The target is a DUF4232 domain-containing protein from Streptomyces antimycoticus, and the binder is a nanobody.

Target sequence: MDYDGQQTARVVLKNTGTADCTMVGFPGLQLQTAHGDTWDLPRSHAKPKPVRLSEGERVGFDITLLASTHDDDRKFEPNQVVITPPNERRNLLLDWPYGGALLDQSGATHPGTYLGPVSAAE

Starting nanobody: QVQLQESGGGLVQAGGSLRLSCAGSGRTFSRMIVAWFRQAPGKEREFVSSISSSGIITVYRDSVKGRFTIARDNAANAVYLQMNSLKPEDTAVYYCAAFYLDGGTAYWGQGTQVTVSS

This is the structural model for those sequences.
Amino acid sequence: MDYDGQQTARVVLKNTGTADCTMVGFPGLQLQTAHGDTWDLPRSHAKPKPVRLSEGERVGFDITLLASTHDDDRKFEPNQVVITPPNERRNLLLDWPYGGALLDQSGATHPGTYLGPVSAAE
Amino acid sequence: QVQLQESGGGLVQAGGSLRLSCAGSGRTFSRMIVAWFRQAPGKEREFVSSISSSGIITVYRDSVKGRFTIARDNAANAVYLQMNSLKPEDTAVYYCAAFYLDGGTAYWGQGTQVTVSS
Repeated sequence: MDYDGQQTARVVLKNTGTADCTMVGFPGLQLQTAHGDTWDLPRSHAKPKPVRLSEGERVGFDITLLASTHDDDRKFEPNQVVITPPNERRNLLLDWPYGGALLDQSGATHPGTYLGPVSAAE
Repeated sequence: QVQLQESGGGLVQAGGSLRLSCAGSGRTFSRMIVAWFRQAPGKEREFVSSISSSGIITVYRDSVKGRFTIARDNAANAVYLQMNSLKPEDTAVYYCAAFYLDGGTAYWGQGTQVTVSS
């Protein structure tokens, strides 16, 4: 099922360590509301590719977002996001940059809100 | 209180570029989410792009993804929207808005006109 009216969030992270690293796969990503509700986003079906990072290089990933468009939609209003990079234990807690509502599809098999794999960023 | 001032609008031919600026007042601007909206005559105001306080997360509506880039310079208390490959349908008044995370309060600029001729 294809959705109309999706948006794209782009997350760009920098390797601030002193050693080269390789990342592959999908980040963990949990949206959170101001009221403590959470939504762990599903992955896309894209096949991830390894990304080699030297010190200071950047990696990124996209999040596809399906906004709520009708008054009677079940809504999820994200306030902040927890991101876990692939192969890392530490989480990043970041402000969600847009306060609009998403269509709440946390139980759907083919949601219009999902995350992509990491790739090299510019 | 925060005050916002947009600049950089104007008349440009299709395929051209413009860079909009949103200058913020006060120390709290750098801790706020900033978004661009636009409104064409006879249409509802629509979301264009937003950027987190750190700049780590940016959001784009699909119709501008790949053509528009949002960025911020917190030392200058400014957010920018670089608009490339402009189309006549991008013609609108562009507004920047800044949001407090915990209060839901939004501050708006007065807008800057962008006109793209074919």

The site includes a target strand running from Q6 to V12, a neighbouring stretch from L94 to Y98, and N79. Nanobody residues I56, T58 and Y60, in and just after CDR2, pair backbone to backbone with target V12, R10 and T8. Both chains are numbered sequentially, without an antibody numbering scheme. All structures and outcomes here are computer predictions, and none has been measured.

## Trial 1: position 105

What does T105Y do in the nanobody's CDR3?

Prediction: The change is strongly deleterious to binding. T105 has no lasting contact with the target, and with tyrosine the complex cannot be modelled reliably. The contacts offer no explanation, and the starting design stays.

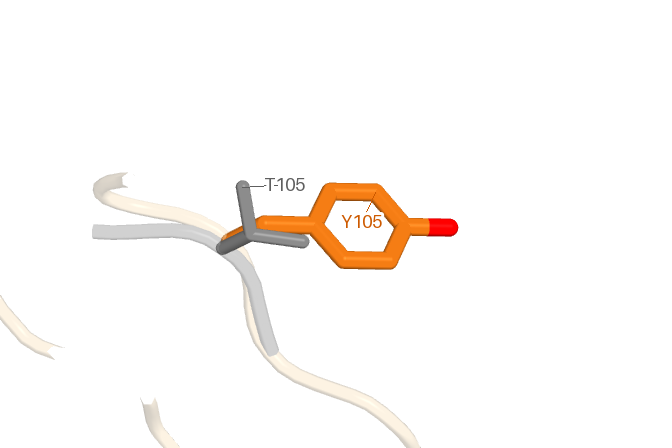
T105Y overlaid on the earlier pose, with the old side chain gray and the new one orange; target residues, blue in these close-ups, are too distant to appear. Dashes in these pictures mark polar contacts in a single prediction; some don't hold up in repeat predictions, and the text doesn't count them.

## Trial 2: positions 33 and 50

How does the nanobody take two phenylalanines, I33F and S50F?

Prediction: Binding weakens greatly. I33 in CDR1 rests against target P97, while S50 in CDR2 just grazes P97 and Y98. The variant has no dependable pose, perhaps because the rings crowd this spot. Neither change is kept.

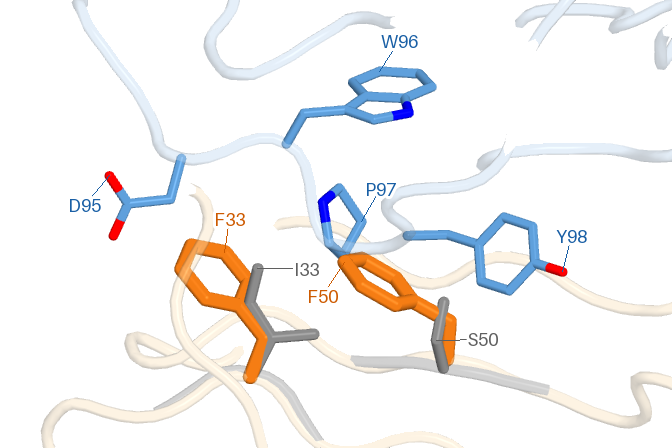
I33F and S50F overlaid on the earlier pose, near target D95, W96, P97 and Y98.

## Trial 3: positions 50 and 101

What about S50Y together with L101T?

Prediction: The pair is very harmful to binding and is dropped. Nanobody L101, in CDR3, lies against target D95 and hydrogen-bonds through its backbone to N79. Threonine shortens that side chain while tyrosine adds bulk beside target P97. Either could explain why no trustworthy pose emerges.

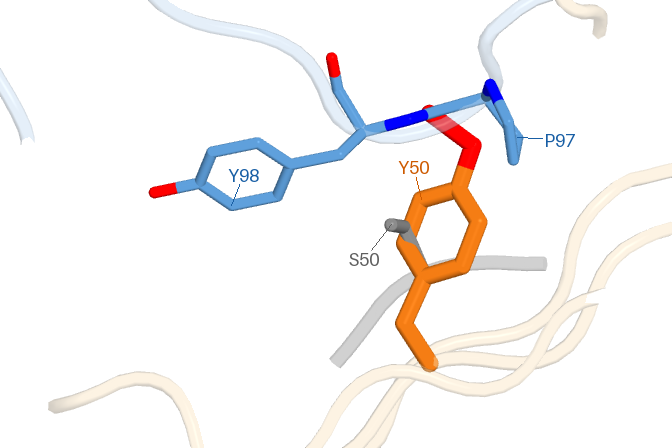
S50Y beside target P97 and Y98.

## Trial 4: position 101

Does L101I, swapping leucine for its isomer, make a difference?

Prediction: It severely impairs binding, so leucine stays. The pose becomes uncertain, leaving no new contacts to read. Isoleucine branches closer to the backbone, which may disturb how this loop meets target N79 and D95.

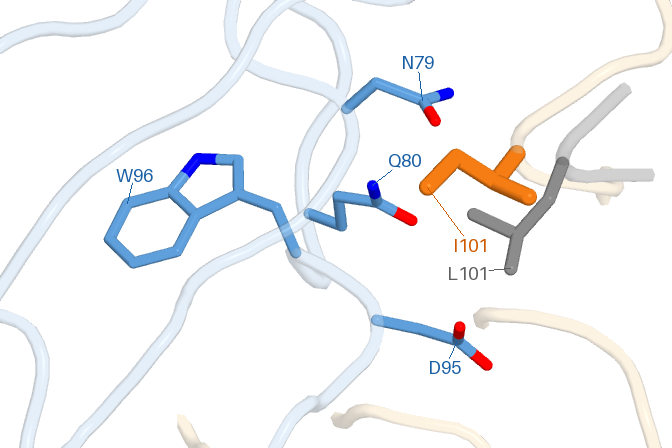
L101I overlaid on the earlier pose, near target N79, Q80, D95 and W96.

## Trial 5: positions 50 and 57

What follows from S50T and I57Y in CDR2?

Prediction: Binding diminishes sharply, and both are discarded. Nanobody I57 sits in a hydrophobic patch formed by target V11, L94 and P97. Tyrosine may be too large there, or threonine's extra methyl may crowd position 50; without a reliable pose, the cause stays open.

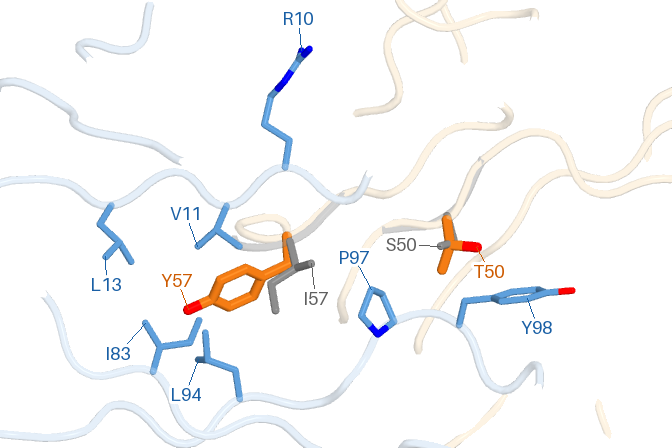
S50T and I57Y overlaid on the earlier pose, near target V11, L94, P97 and Y98.

## Trial 6: positions 33 and 51

How do I33M and I51Y fare?

Prediction: Together they are highly deleterious, with no credible bound arrangement. Nanobody I33 leans on target P97, which I51 only brushes. Flexible methionine might support the proline less well, or tyrosine might distort CDR2. The starting design remains the best so far.

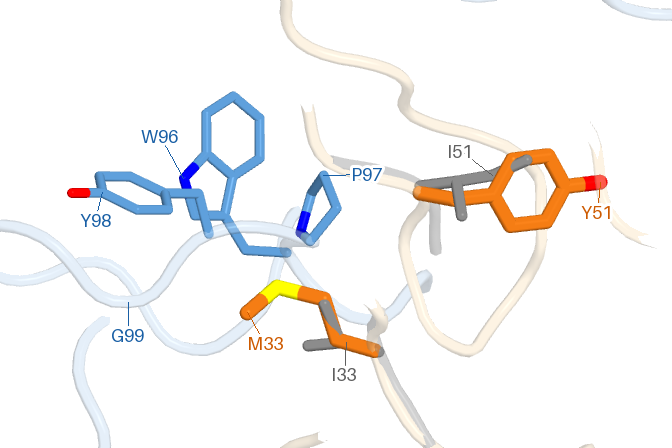
I33M and I51Y overlaid on the earlier pose, near target W96, P97, Y98 and G99.

## Trial 7: positions 59 and 100

What happens with V59L in CDR2 and Y100D in CDR3?

Prediction: Binding improves, and this becomes the best design so far. V59 touches target A9 and P97, whereas the longer leucine reaches Q7, A9 and L65. Nanobody D62 gains a hydrogen bond to target T8.

Position 100 makes no lasting target contact before or after. Leucine's reach is thus the more visible explanation, but an indirect effect of aspartate is possible.

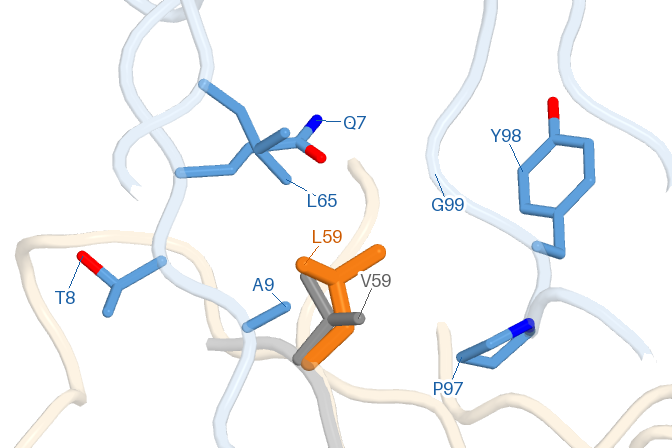
V59L among target Q7, A9, L65 and P97.

## Trial 8: position 52

What does an amide bring to CDR2 in S52N?

Prediction: It strengthens binding and is carried forward. In the best design so far, S52 only skims target D95 and P97. Asparagine settles against both and hydrogen-bonds to the side chain and backbone of D95, suggesting that it reaches partners serine is too short for. Nanobody A35 also comes to touch target Y98, and I57 to touch W96.

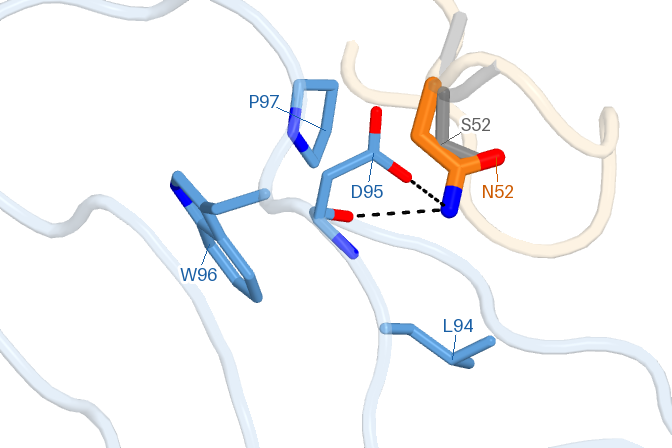
S52N beside target L94, D95, W96 and P97.

## Trial 9: position 101

How does an aromatic ring do in L101F?

Prediction: The change is neutral for binding. Leucine's contact with target D95 disappears, and phenylalanine finds no steady replacement. That side-chain contact therefore seems dispensable here, which fits isoleucine's trouble being one of shape near the backbone. L101 is retained.

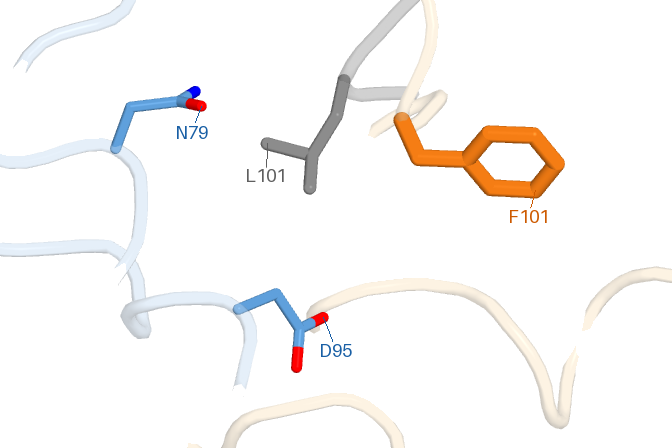
L101F near target N79 and D95.

## Trial 10: positions 99 and 105

What do F99R and T105Y do together in CDR3?

Prediction: They boost binding, giving a new best design so far. Arginine lies against target Y98, as phenylalanine did. Where T105 had no steady contact, Y105 rests on Y98 and hydrogen-bonds to its backbone. Nanobody I33, A35 and F37 lose touch with Y98, while S50 gains a hydrogen bond to the target's P97 backbone and L101 regains its backbone bond to N79.

T105Y alone was predicted to be very harmful in trial 1. Its effect appears to depend on context, whether R99 or the changes kept in between.

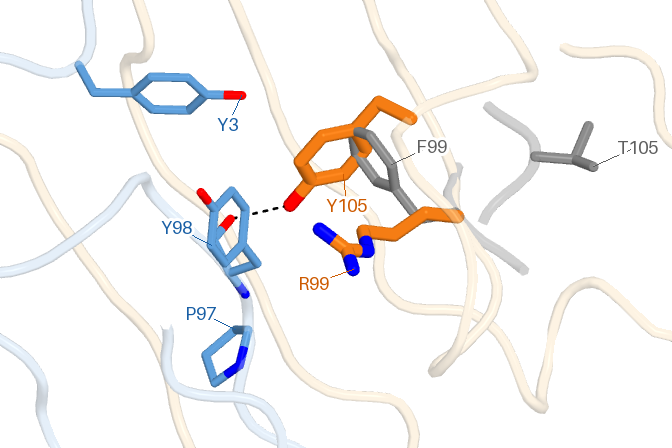
F99R and T105Y near target Y3, P97 and Y98, with the old binder overlaid on the new pose.

## Trial 11: positions 50 and 105

What comes of S50L with Y105D?

Prediction: The pair greatly weakens binding and is set aside. No dependable pose remains. Leucine lacks serine's hydroxyl for bonding to the target's P97 backbone, and aspartate lacks the ring that meets Y98, so either loss could matter.

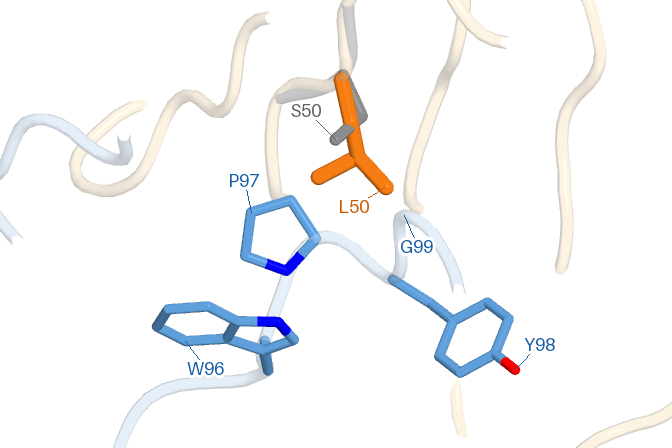
S50L overlaid on the earlier pose, near target W96, P97, Y98 and G99.

## Trial 12: positions 50 and 57

How about S50Q alongside I57F?

Prediction: Binding is badly impaired, and neither is adopted. Glutamine is polar but much longer than the serine against target P97. Phenylalanine enlarges a side chain already touching target V11, L94, W96 and P97. Crowding is plausible at both, though the pose is too uncertain to tell.

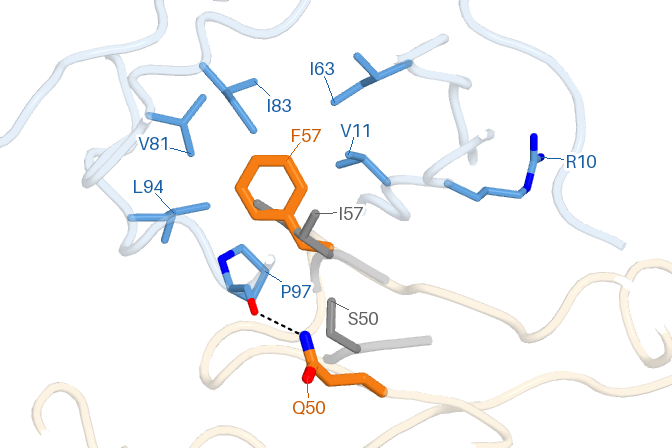
S50Q and I57F near target V11, V81, I83, L94 and P97.

## Trial 13: position 50

What does S50N do on its own?

Prediction: It is strongly harmful to binding, so serine stays. Asparagine still hydrogen-bonds to the target's P97 backbone but no longer nestles against that residue. Other contacts shift: nanobody I33 leaves target D95 and I57 leaves W96, while R99 bonds to the P97 backbone and D102 to N79. The new bonds apparently cannot make up for a poorer fit.

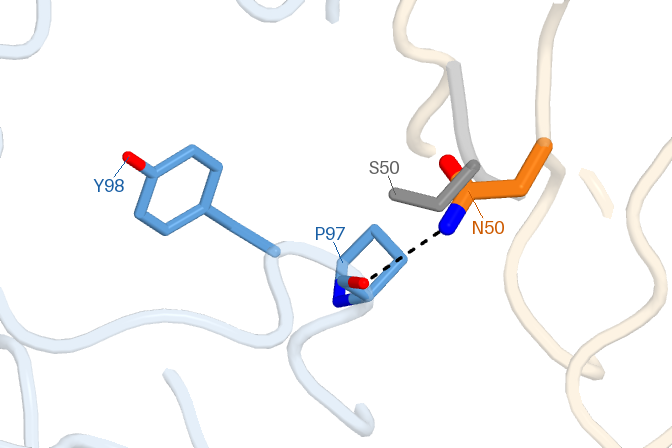
S50N beside target P97 and Y98.

## Trial 14: position 50

And what of tryptophan alone, S50W?

Prediction: Binding diminishes drastically, and the change is rejected. Serine's close approach to target P97 gives way to a complex that cannot be placed reliably. Every replacement tried here is larger than serine, and all the results fit a space with little room to spare.

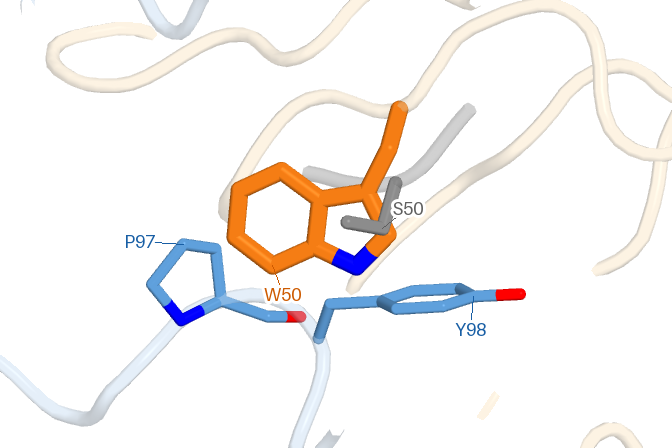
S50W beside target P97 and Y98.

## Trial 15: positions 51 and 59

What happens when I51S and L59Q make CDR2 more polar?

Prediction: The combination is very deleterious and is not kept. Position 51 only grazes target P97 either way. Q59 keeps leucine's contact with target A9, trades P97 for Y98, and hydrogen-bonds to Q7 and the Y98 backbone. However, nanobody S50 loses its hold on P97, and D62 its backbone bond to target Q6. Glutamine may shift the fit, or serine may remove internal support for CDR2.

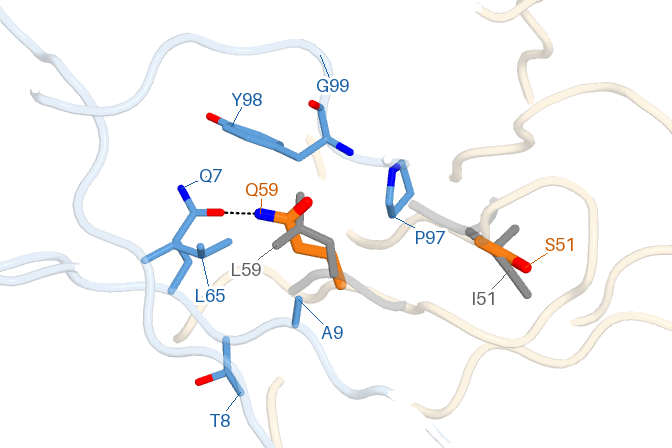
I51S and L59Q, with target Q7, A9, P97 and Y98.

## Trial 16: positions 54 and 57

What is the effect of two valines, S54V and I57V?

Prediction: They substantially weaken binding, and both are dropped. Position 54 stays at the fringe, near target L94. V57 still touches target V11, W96 and P97 but no longer reaches L94. Nanobody N52 also loses its hydrogen bond to the D95 side chain, and L59 moves from P97 to Y98. An underfilled hydrophobic patch is a reasonable reading, though S54V may contribute.

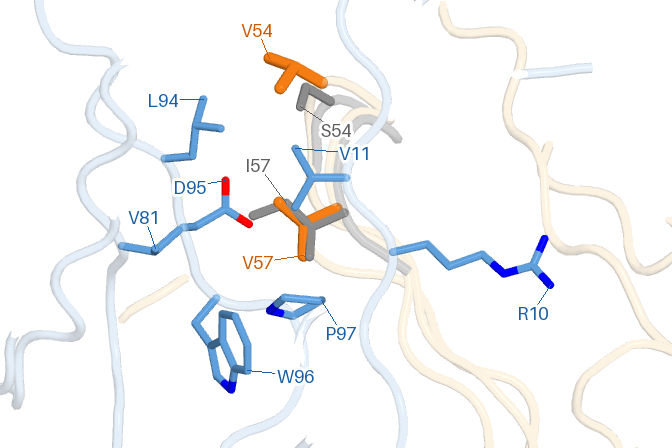
S54V and I57V near target V11, L94, D95, W96 and P97.

## What this target wants

The best design overall comes from trial 10 and carries S52N, V59L, F99R, Y100D and T105Y. It is predicted to bind far better than the start, with a confidently modelled interface.

Final nanobody: QVQLQESGGGLVQAGGSLRLSCAGSGRTFSRMIVAWFRQAPGKEREFVSSINSSGIITLYRDSVKGRFTIARDNAANAVYLQMNSLKPEDTAVYYCAARDLDGGYAYWGQGTQVTVSS

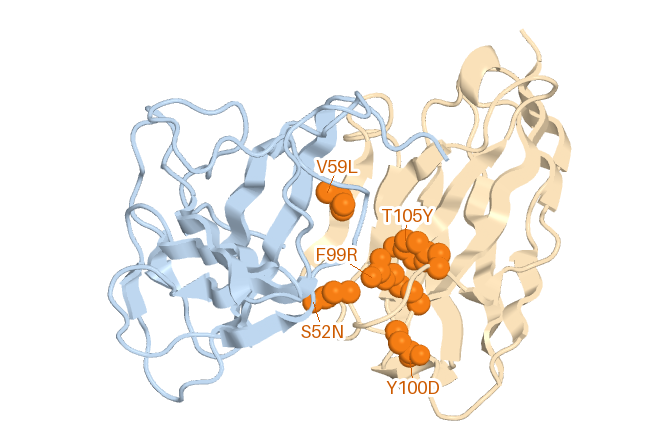
The final complex, with the target pale blue, the binder pale orange and side chains that differ from the start as orange spheres.

The predictions favor a nanobody that pairs its backbone at I56, T58, Y60 and D62 with the target strand from Q6 to V12. In the final model, framework residues F37, E44 to F47 and W108 also meet target M1 to Y3, although no trial changes them.

Around target P97, the predictions favor a small serine at nanobody position 50, isoleucine at 33, and medium aliphatic side chains at 57 and 59. Target D95 suits hydrogen-bonding partners, namely N52 and S53. In CDR3, R99 and Y105 together meet target Y98, while L101 offers its backbone to N79. The clearest support is for S50 and N52, which were tested through single changes.

The predictions argue against enlarging position 50 or placing isoleucine at 101. Less firmly, because those changes came in pairs, they disfavor aromatic or shorter residues at 57 and glutamine at 59. New hydrogen bonds appear to be a poor trade when they cost the close fit around target P97.